Q: The target is an HTH arsR-type domain-containing protein: MQNAFTTELSVFEAKAGEAACLLRALANEQRLLILCHLLTAGELSVSALSDGLSLSQSALSQHLAKLRDEGIVTNRRESQSLFYRVSDEKAARVLALLRDIYCPDLPTMESPHERG

The starting design is a 66-residue minibinder: SSEEEEAAREEAELKSLRRFALELLAAAKEKRRRGDEDEAEEIDELIEMLQDVIAYIDMQLARRRQ

In silico complex, binder last:
């Protein structure tokens, strides 16, 4: 057993390391675009994401698997398709900040077709 | 050597993540100043998290420079 000083340092490093891991998962342009599309649509299938992101379904599935393993997204099956959505509230808040900085046009613009 | 190359890659990754965290921290502080009261507590928690991540990265970088 570690003493009290080592235990306190270990708790800090575990929490800060977990937060660093979340940021590392979000610090990838392809994963950011995946997450922004999911937030905008609410949920999307792998094929819909693949069409919008110029990624093979295999590469996209690997990104989604990593995000799911970290609890950032979740999926549900409908017929023969898997649909993904953002499920982590901290990730969503970081994405909102990134959207304000890097992607102001994507999730906040209204469709022009409604204003005839 | 491969150990030196691996250490350099790890240092570069830490520096890149630190830069990203600093950008997010600046954005979070600006959003806090805009006064969106509904999100104030959550933004403050995010700011604290980002500060902790930066401190953690600085500790890791200091350990590598000995």
């Amino acid at each position: 057993m570690q003493n009290a000083f080592t235990t306190e340092l270990s708790v800090f490093e575990a929490k800060a390391g977990e937060a660093a891991c979340l940021l590392r998962a979000l610090a990838n342009e392809q994963r950011l675009l995946i997450l922004c599309h999911l937030l905008t649509a609410g949920e999307l299938s792998v094929s819909a994401l693949s069409d919008g992101l110029s990624l093979s379904q295999s590469a996209l599935s690997q990104h989604l698997a990593k995000l799911r393993d970290e609890g950032i997204v979740t999926n549900r099956r409908e017929s023969q398709s898997l649909f993904y959505r953002v499920s982590d509230e901290k990730a969503a808040r970081v994405l909102a900040l990134l959207r304000d900085i890097y992607c102001p046009d994507l999730p906040t613009m209204e469709s022009p077709h409604e204003r005839g | 050597s491969s150990e030196e190359e691996e250490a350099a890659r790890e240092e570069a990754e830490l520096k890149s993540l630190r830069r990203f965290a600093l950008e997010l921290l600046a954005a979070a502080k600006e959003k806090r100043r805009r006064g969106d009261e509904d999100e104030a507590e959550e933004i403050d928690e995010l700011i604290e998290m980002l500060q902790d991540v930066i401190a953690y990265i600085d500790m890791q970088l200091a350990r590598r420079r000995q």

Where do they meet?

A: Two binder helices lie against a mostly helical site. The first sets Leu17, Phe20 and Leu24 around target Leu23 and reaches target Leu97, Leu98 and Ile101. The second runs past target Ala20, Ala19 and Ala16 toward Phe12 and Glu13. All structures and binding outcomes here are computed, not measured.

Q: Call the best design so far the template. Its Lys31 rests against target Leu97 and forms a salt bridge with target Asp100. Is K31D an upgrade?

A: No, it's a predicted downgrade, and the mutant has no reliable bound structure. Aspartate probably turns the attraction to Asp100 into repulsion, and has less chain to lay against Leu97.

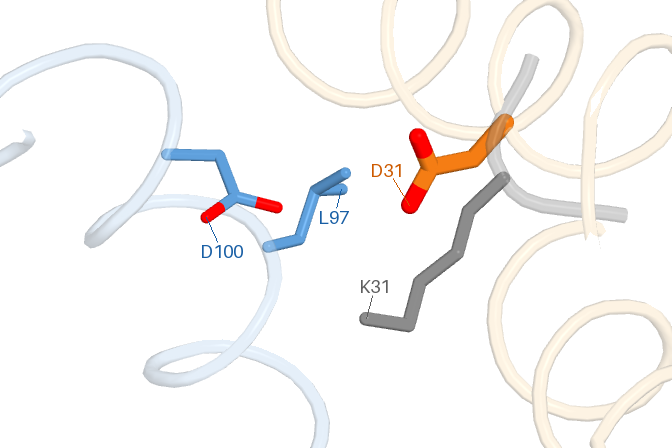
K31D beside target Leu97 and Asp100, with the old side chain gray, the new one orange and target residues blue. These views use one predicted model apiece and draw its polar contacts as dashes; only those that persist from model to model count as bonds in the text.

Q: Binder Tyr56 lies against target Ala16 and Gly17. Could Y56K boost binding?

A: No, it is expected to reduce binding. The mutant's placement is uncertain, but alanine and glycine leave a shallow surface on a helix, which a flat ring plausibly covers better than a flexible, charged lysine.

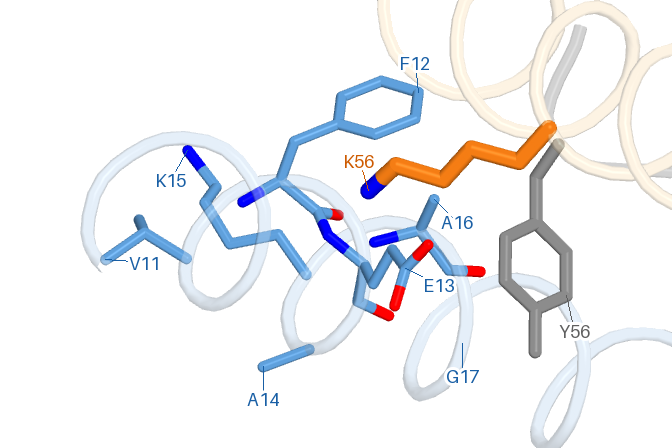
Y56K overlaid on the template's pose, near target Phe12, Glu13, Ala16 and Gly17.

Q: Binder Arg63 forms a salt bridge with target Glu13. If R63Q were the only difference, would binding remain the same?

A: No, predicted binding decreases. No dependable structure emerges, though the lost charge is a likely cause: glutamine can hydrogen-bond to a glutamate but cannot form an ion pair.

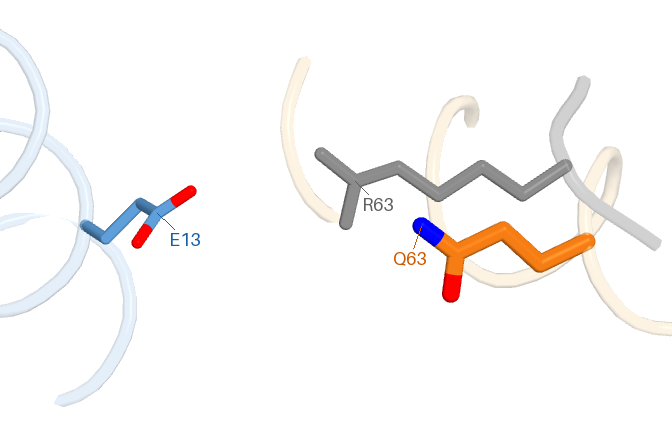
R63Q with target Glu13.

Q: Binder Ala28 grazes target Leu97, Asp52 leans on target Phe12, and Tyr56 covers target Ala16 and Gly17. How would A28F+D52Y+Y56R change engagement?

A: It weakens modelled engagement and leaves the new contacts unclear. Losing the ring at position 56 may hurt again, but either added aromatic could also crowd the interface.

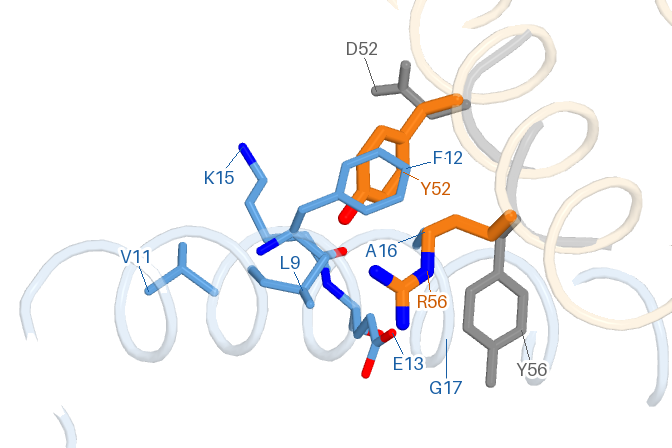
Y56R and D52Y overlaid on the template's pose, near target Phe12, Ala16 and Gly17.

Q: Binder Ala27 meets target Ile101, and Leu50 meets target Leu23. Would A27W+L50W+Y56H, which also changes the ring over target Ala16 and Gly17, be a gain or a loss?

A: A predicted loss, with no trustworthy complex to inspect. Two tryptophans may be too bulky, and histidine is smaller and more polar than tyrosine, but these effects cannot be separated.

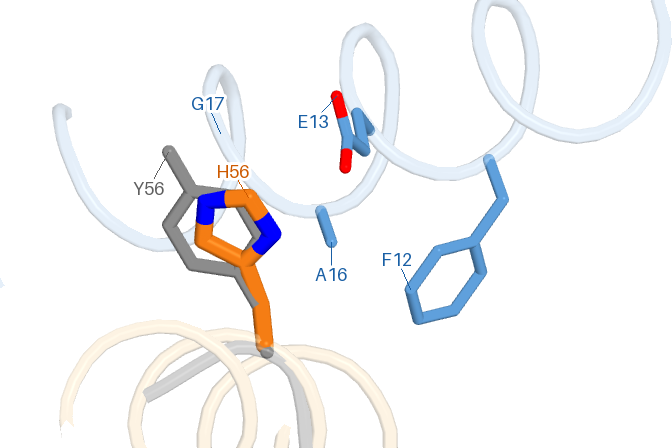
Y56H overlaid on the template's pose, with target Phe12, Glu13, Ala16 and Gly17.

Q: Binder Arg18 has no lasting target contact, Ala27 touches target Ile101, and Val53 sits on target Ala19 and Ala20. Is R18L+A27K+V53I an upgrade?

A: No, it's a computed downgrade, and its binding geometry is unsettled. Lysine may put a charge against nonpolar Ile101, or isoleucine may overfill the space by the alanines. No single edit can be blamed.

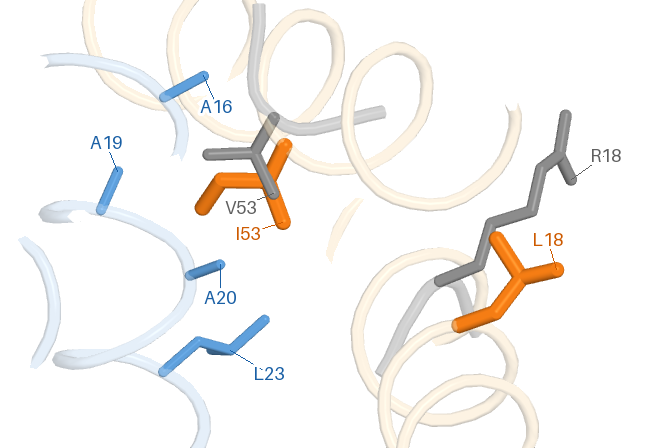
V53I and R18L, with target Ala16, Ala19, Ala20 and Leu23.

Q: Binder Gln60 makes no consistent contact with the target. Could Q60R boost binding?

A: No, the prediction is reduced binding. Arginine might seem a good partner for nearby target Glu13, but the mutant cannot be placed reliably, and the contacts don't explain the drop.

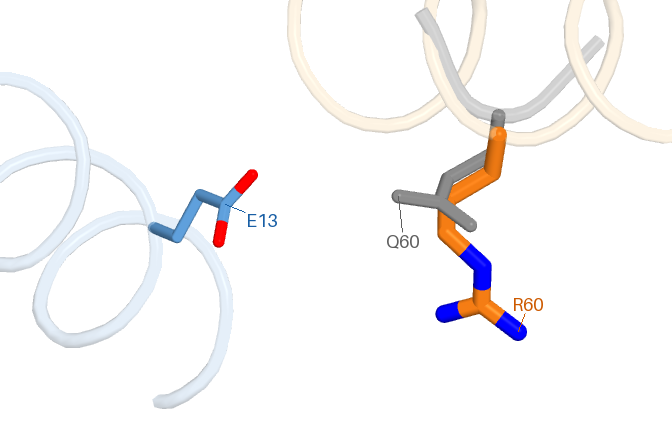
Q60R with target Glu13.

Q: If R63I alone replaced the binder arginine that pairs with target Glu13, would binding stay the same?

A: No, it is predicted to decrease. The bound arrangement is uncertain, but polar and nonpolar neutral replacements now both fall short, which suggests that the positive charge matters.

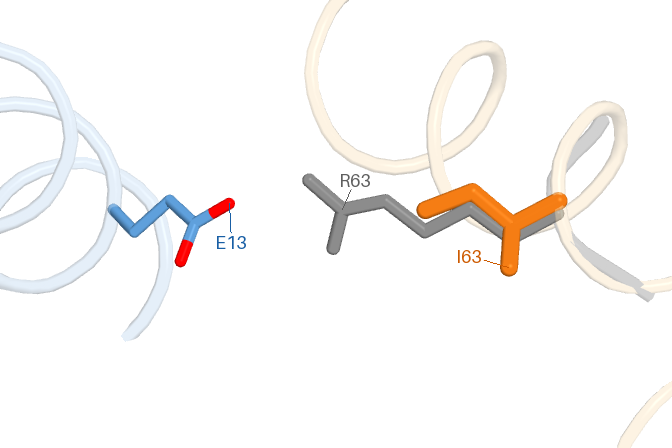
R63I overlaid on the template's pose, beside target Glu13.

Q: How would K31N change engagement, given that binder Lys31 touches target Leu97 and Asp100?

A: It weakens predicted engagement, again without a clear structure. Asparagine is neutral, so repulsion cannot explain both mutants here, whereas the loss of lysine's reach and positive charge could. The starting design is still the template.

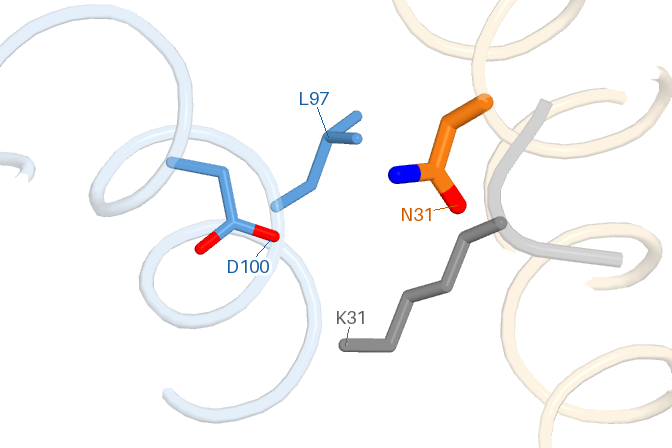
K31N with target Leu97 and Asp100.

Q: Binder Glu23 only brushes target Tyr102. Would E23M be a gain or a loss?

A: A predicted gain, and E23M joins the template. Met23 packs against Tyr102. Its flexible, sulfur-containing side chain probably suits the aromatic ring better than a carboxylate, which is costly to pull out of water.

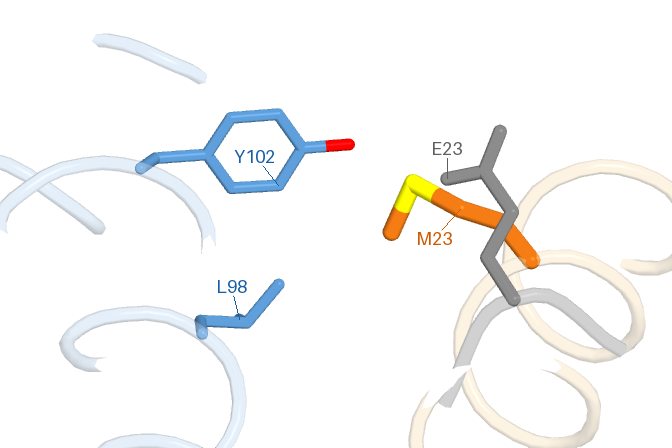
E23M with target Leu98 and Tyr102.

Q: Binder Leu24 nestles among target Leu23, Val94 and Leu98. Is L24Y an upgrade over the new template?

A: No, it's a large predicted downgrade, with no credible docked arrangement. This nonpolar hollow probably fits leucine closely, leaving little room for a long, rigid ring and no good partner for its hydroxyl.

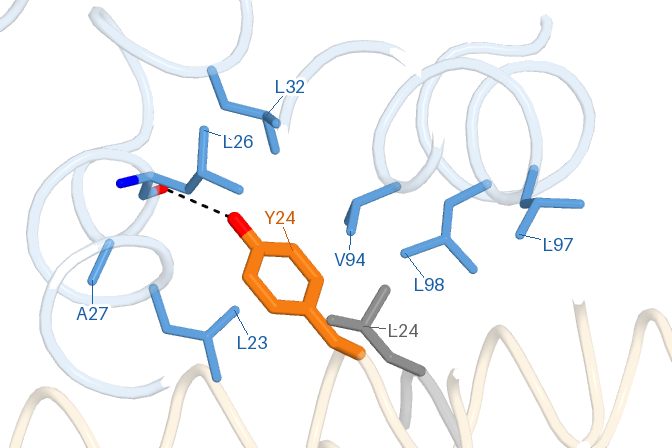
L24Y among target residues including Leu23, Val94 and Leu98.

Q: Binder Met59 lies against target Phe12 and Glu13, while Ala26 and Ala62 have no regular target contacts. Could A26E+M59Y+A62E boost binding?

A: No, it is expected to reduce binding sharply, and the new contacts are unresolved. Tyrosine may fit less well than pliable methionine, and added negative charge may repel target Glu13, but the shares are unknown.

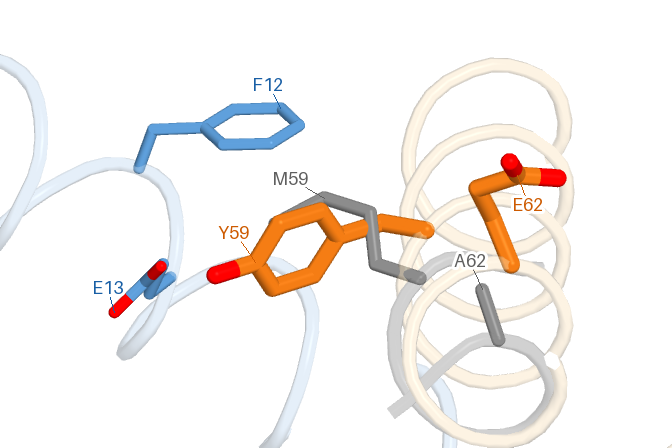
M59Y and A62E, with target Phe12 and Glu13.

Q: Binder Ser2 has no persistent contact with the target. With S2E as the only difference, would binding remain the same?

A: Yes, predicted binding stays about the same. Glu2 finds no steady partner either, presumably because this end of the helix is away from the site. The template keeps serine.

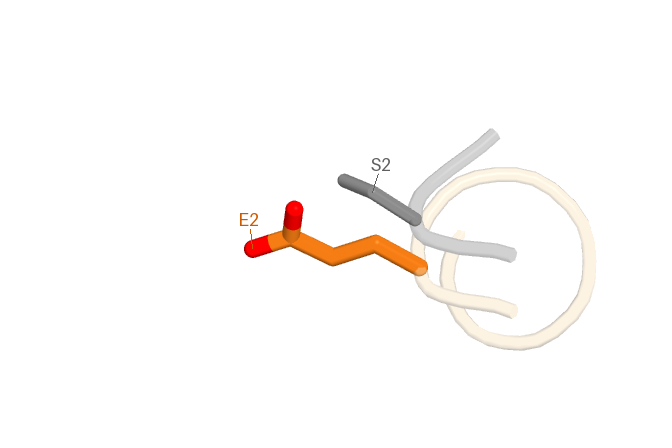
S2E with the old binder overlaid on the new pose and no target residue close enough to draw.

Q: Binder Leu17 contacts target Ala20, Leu23 and Arg24. Leu24 sits among target Leu23, Val94 and Leu98, and Ala28 skims target Leu97. How would L17H+L24R+A28L change engagement?

A: It greatly weakens modelled engagement, leaving no dependable pose. Burying arginine in a nonpolar hollow is a plausible cause, though losing Leu17 or enlarging position 28 may contribute.

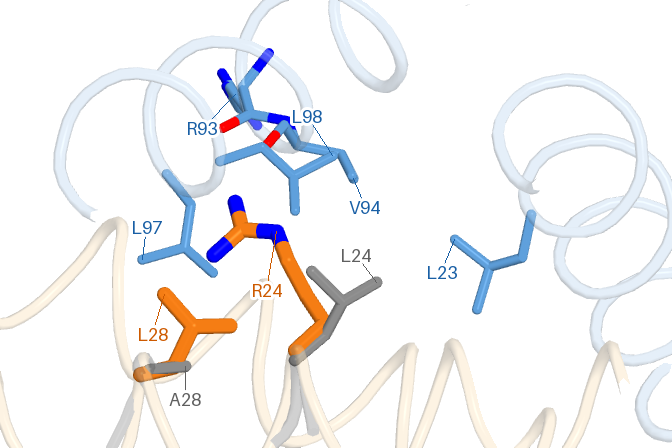
L24R and A28L overlaid on the template's pose, near target Leu23, Val94, Leu97 and Leu98.

Q: Binder Ala55 has no stable contact with the target. Would A55I be a gain or a loss?

A: A computed gain, so the template now carries E23M+A55I. Ile55 reaches target Phe12. The larger, branched side chain likely buries ring surface that alanine is too short to cover.

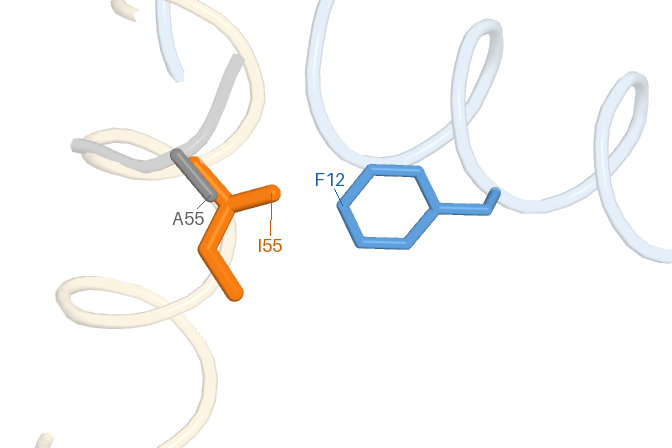
A55I with target Phe12.

Q: In this template, binder Lys31 lies along target Leu97. Is K31W an upgrade?

A: No, it's a steep predicted downgrade, and the mutant's position is in doubt. A leucine neighbor apparently isn't enough to make a bulky ring welcome. All the replacements tried here fit a preference for a slender, positive side chain near target Asp100, although this template shows no steady salt bridge there.

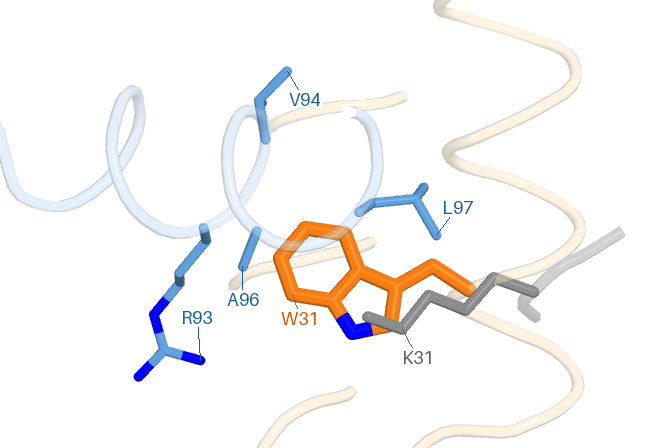
K31W with target Arg93, Val94, Ala96 and Leu97.

Q: Binder Leu50 now only grazes target Leu23. The binder's own Glu13 and its loop residue Asp36 have no lasting target contacts. Could E13D+D36G+L50F boost binding?

A: Yes, it is predicted to boost binding, and all three edits enter the template. Phe50 packs against target Leu23, Val94 and Leu97, and binder Val53 gains contact with Leu23 too. Asp13 just brushes target Arg24, while Gly36 has no steady partner. The ring plausibly fills a nonpolar gap between target helices, but no mutant isolates it, so the credit belongs to the set.

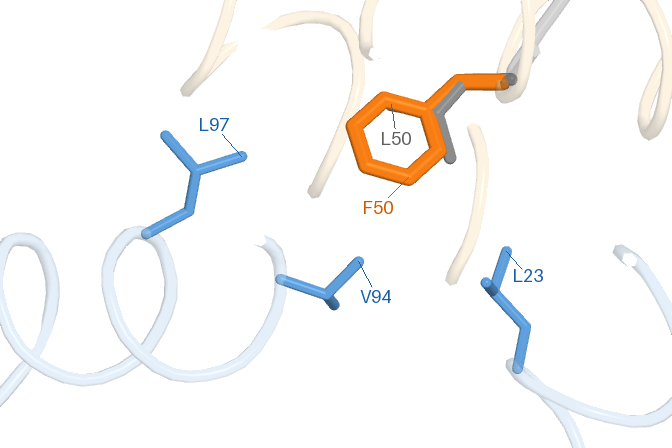
L50F with target Leu23, Val94 and Leu97.

Q: Binder Ala21 lightly touches target Leu23. If A21G were the only difference, would binding remain the same?

A: Yes, computed binding is about level. Gly21 keeps the same marginal contact, so the methyl group seems to add little at the interface. The template retains alanine.

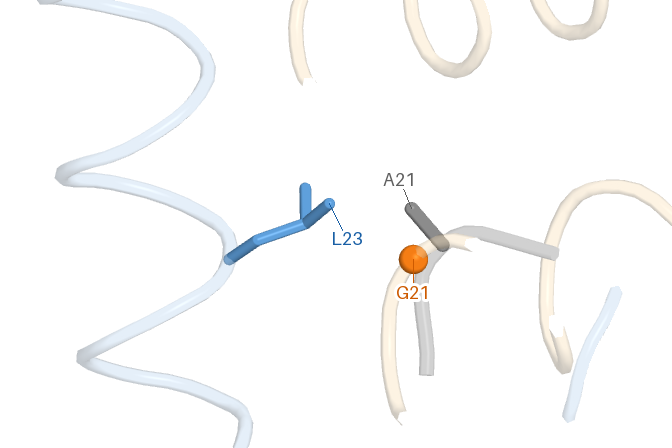
A21G with target Leu23.

Q: Binder Asp13 makes glancing contact with target Arg24. How would D13N change engagement?

A: It leaves predicted engagement essentially unchanged. Asn13 touches Arg24 just as lightly, suggesting that the negative charge here contributes little. The edit is not carried forward.

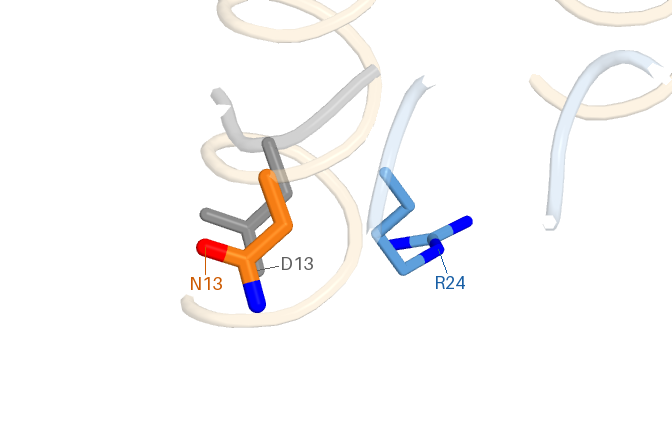
D13N with target Arg24.

Q: Which design comes out best overall?

A: The one carrying E13D+E23M+D36G+L50F+A55I, which ranks far above the start in predicted binding and has a confidently modelled interface: SSEEEEAAREEADLKSLRRFALMLLAAAKEKRRRGGEDEAEEIDELIEMFQDVIIYIDMQLARRRQ

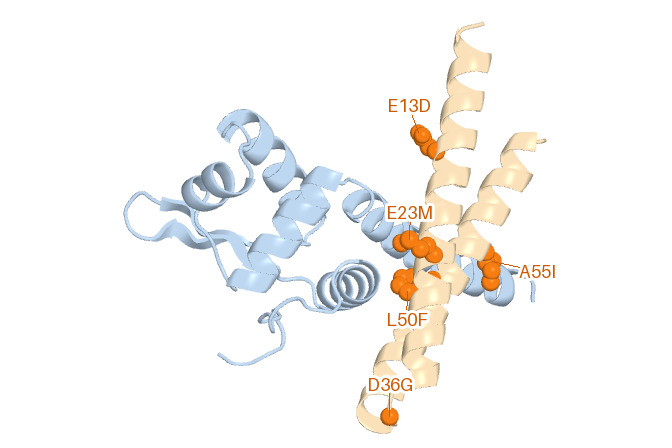
The whole final complex, with the target pale blue, the binder pale orange and side chains that differ from the start as orange spheres.

Q: So what does this target want from a binder?

A: The predictions favor a closely fitted nonpolar core around target Leu23, Val94, Leu97 and Leu98. Binder Leu17, Phe20, Leu24, Phe50 and Val53 supply it, with small Ala27 against target Ile101. Further along, they favor Tyr56 over target Ala16 and Gly17, and nonpolar Ile55 and Met59 on target Phe12. Methionine is preferred to glutamate at binder position 23, though its contact with target Tyr102 is not among the main ones in the final model.

Around that core, the modelled charges are complementary: binder Lys31 pairs with target Asp100, Arg63 with target Glu13, and Glu45, which no edit tests, with target Arg93.

The predictions disfavor replacing binder Lys31 or Arg63, and putting lysine at 56, arginine at 60 or, especially, tyrosine at 24. Grouped edits also caution, less directly, against charges or tryptophans in the core. Added nonpolar bulk appears to pay where a side chain falls short of an available patch, and to cost where the fit is already close.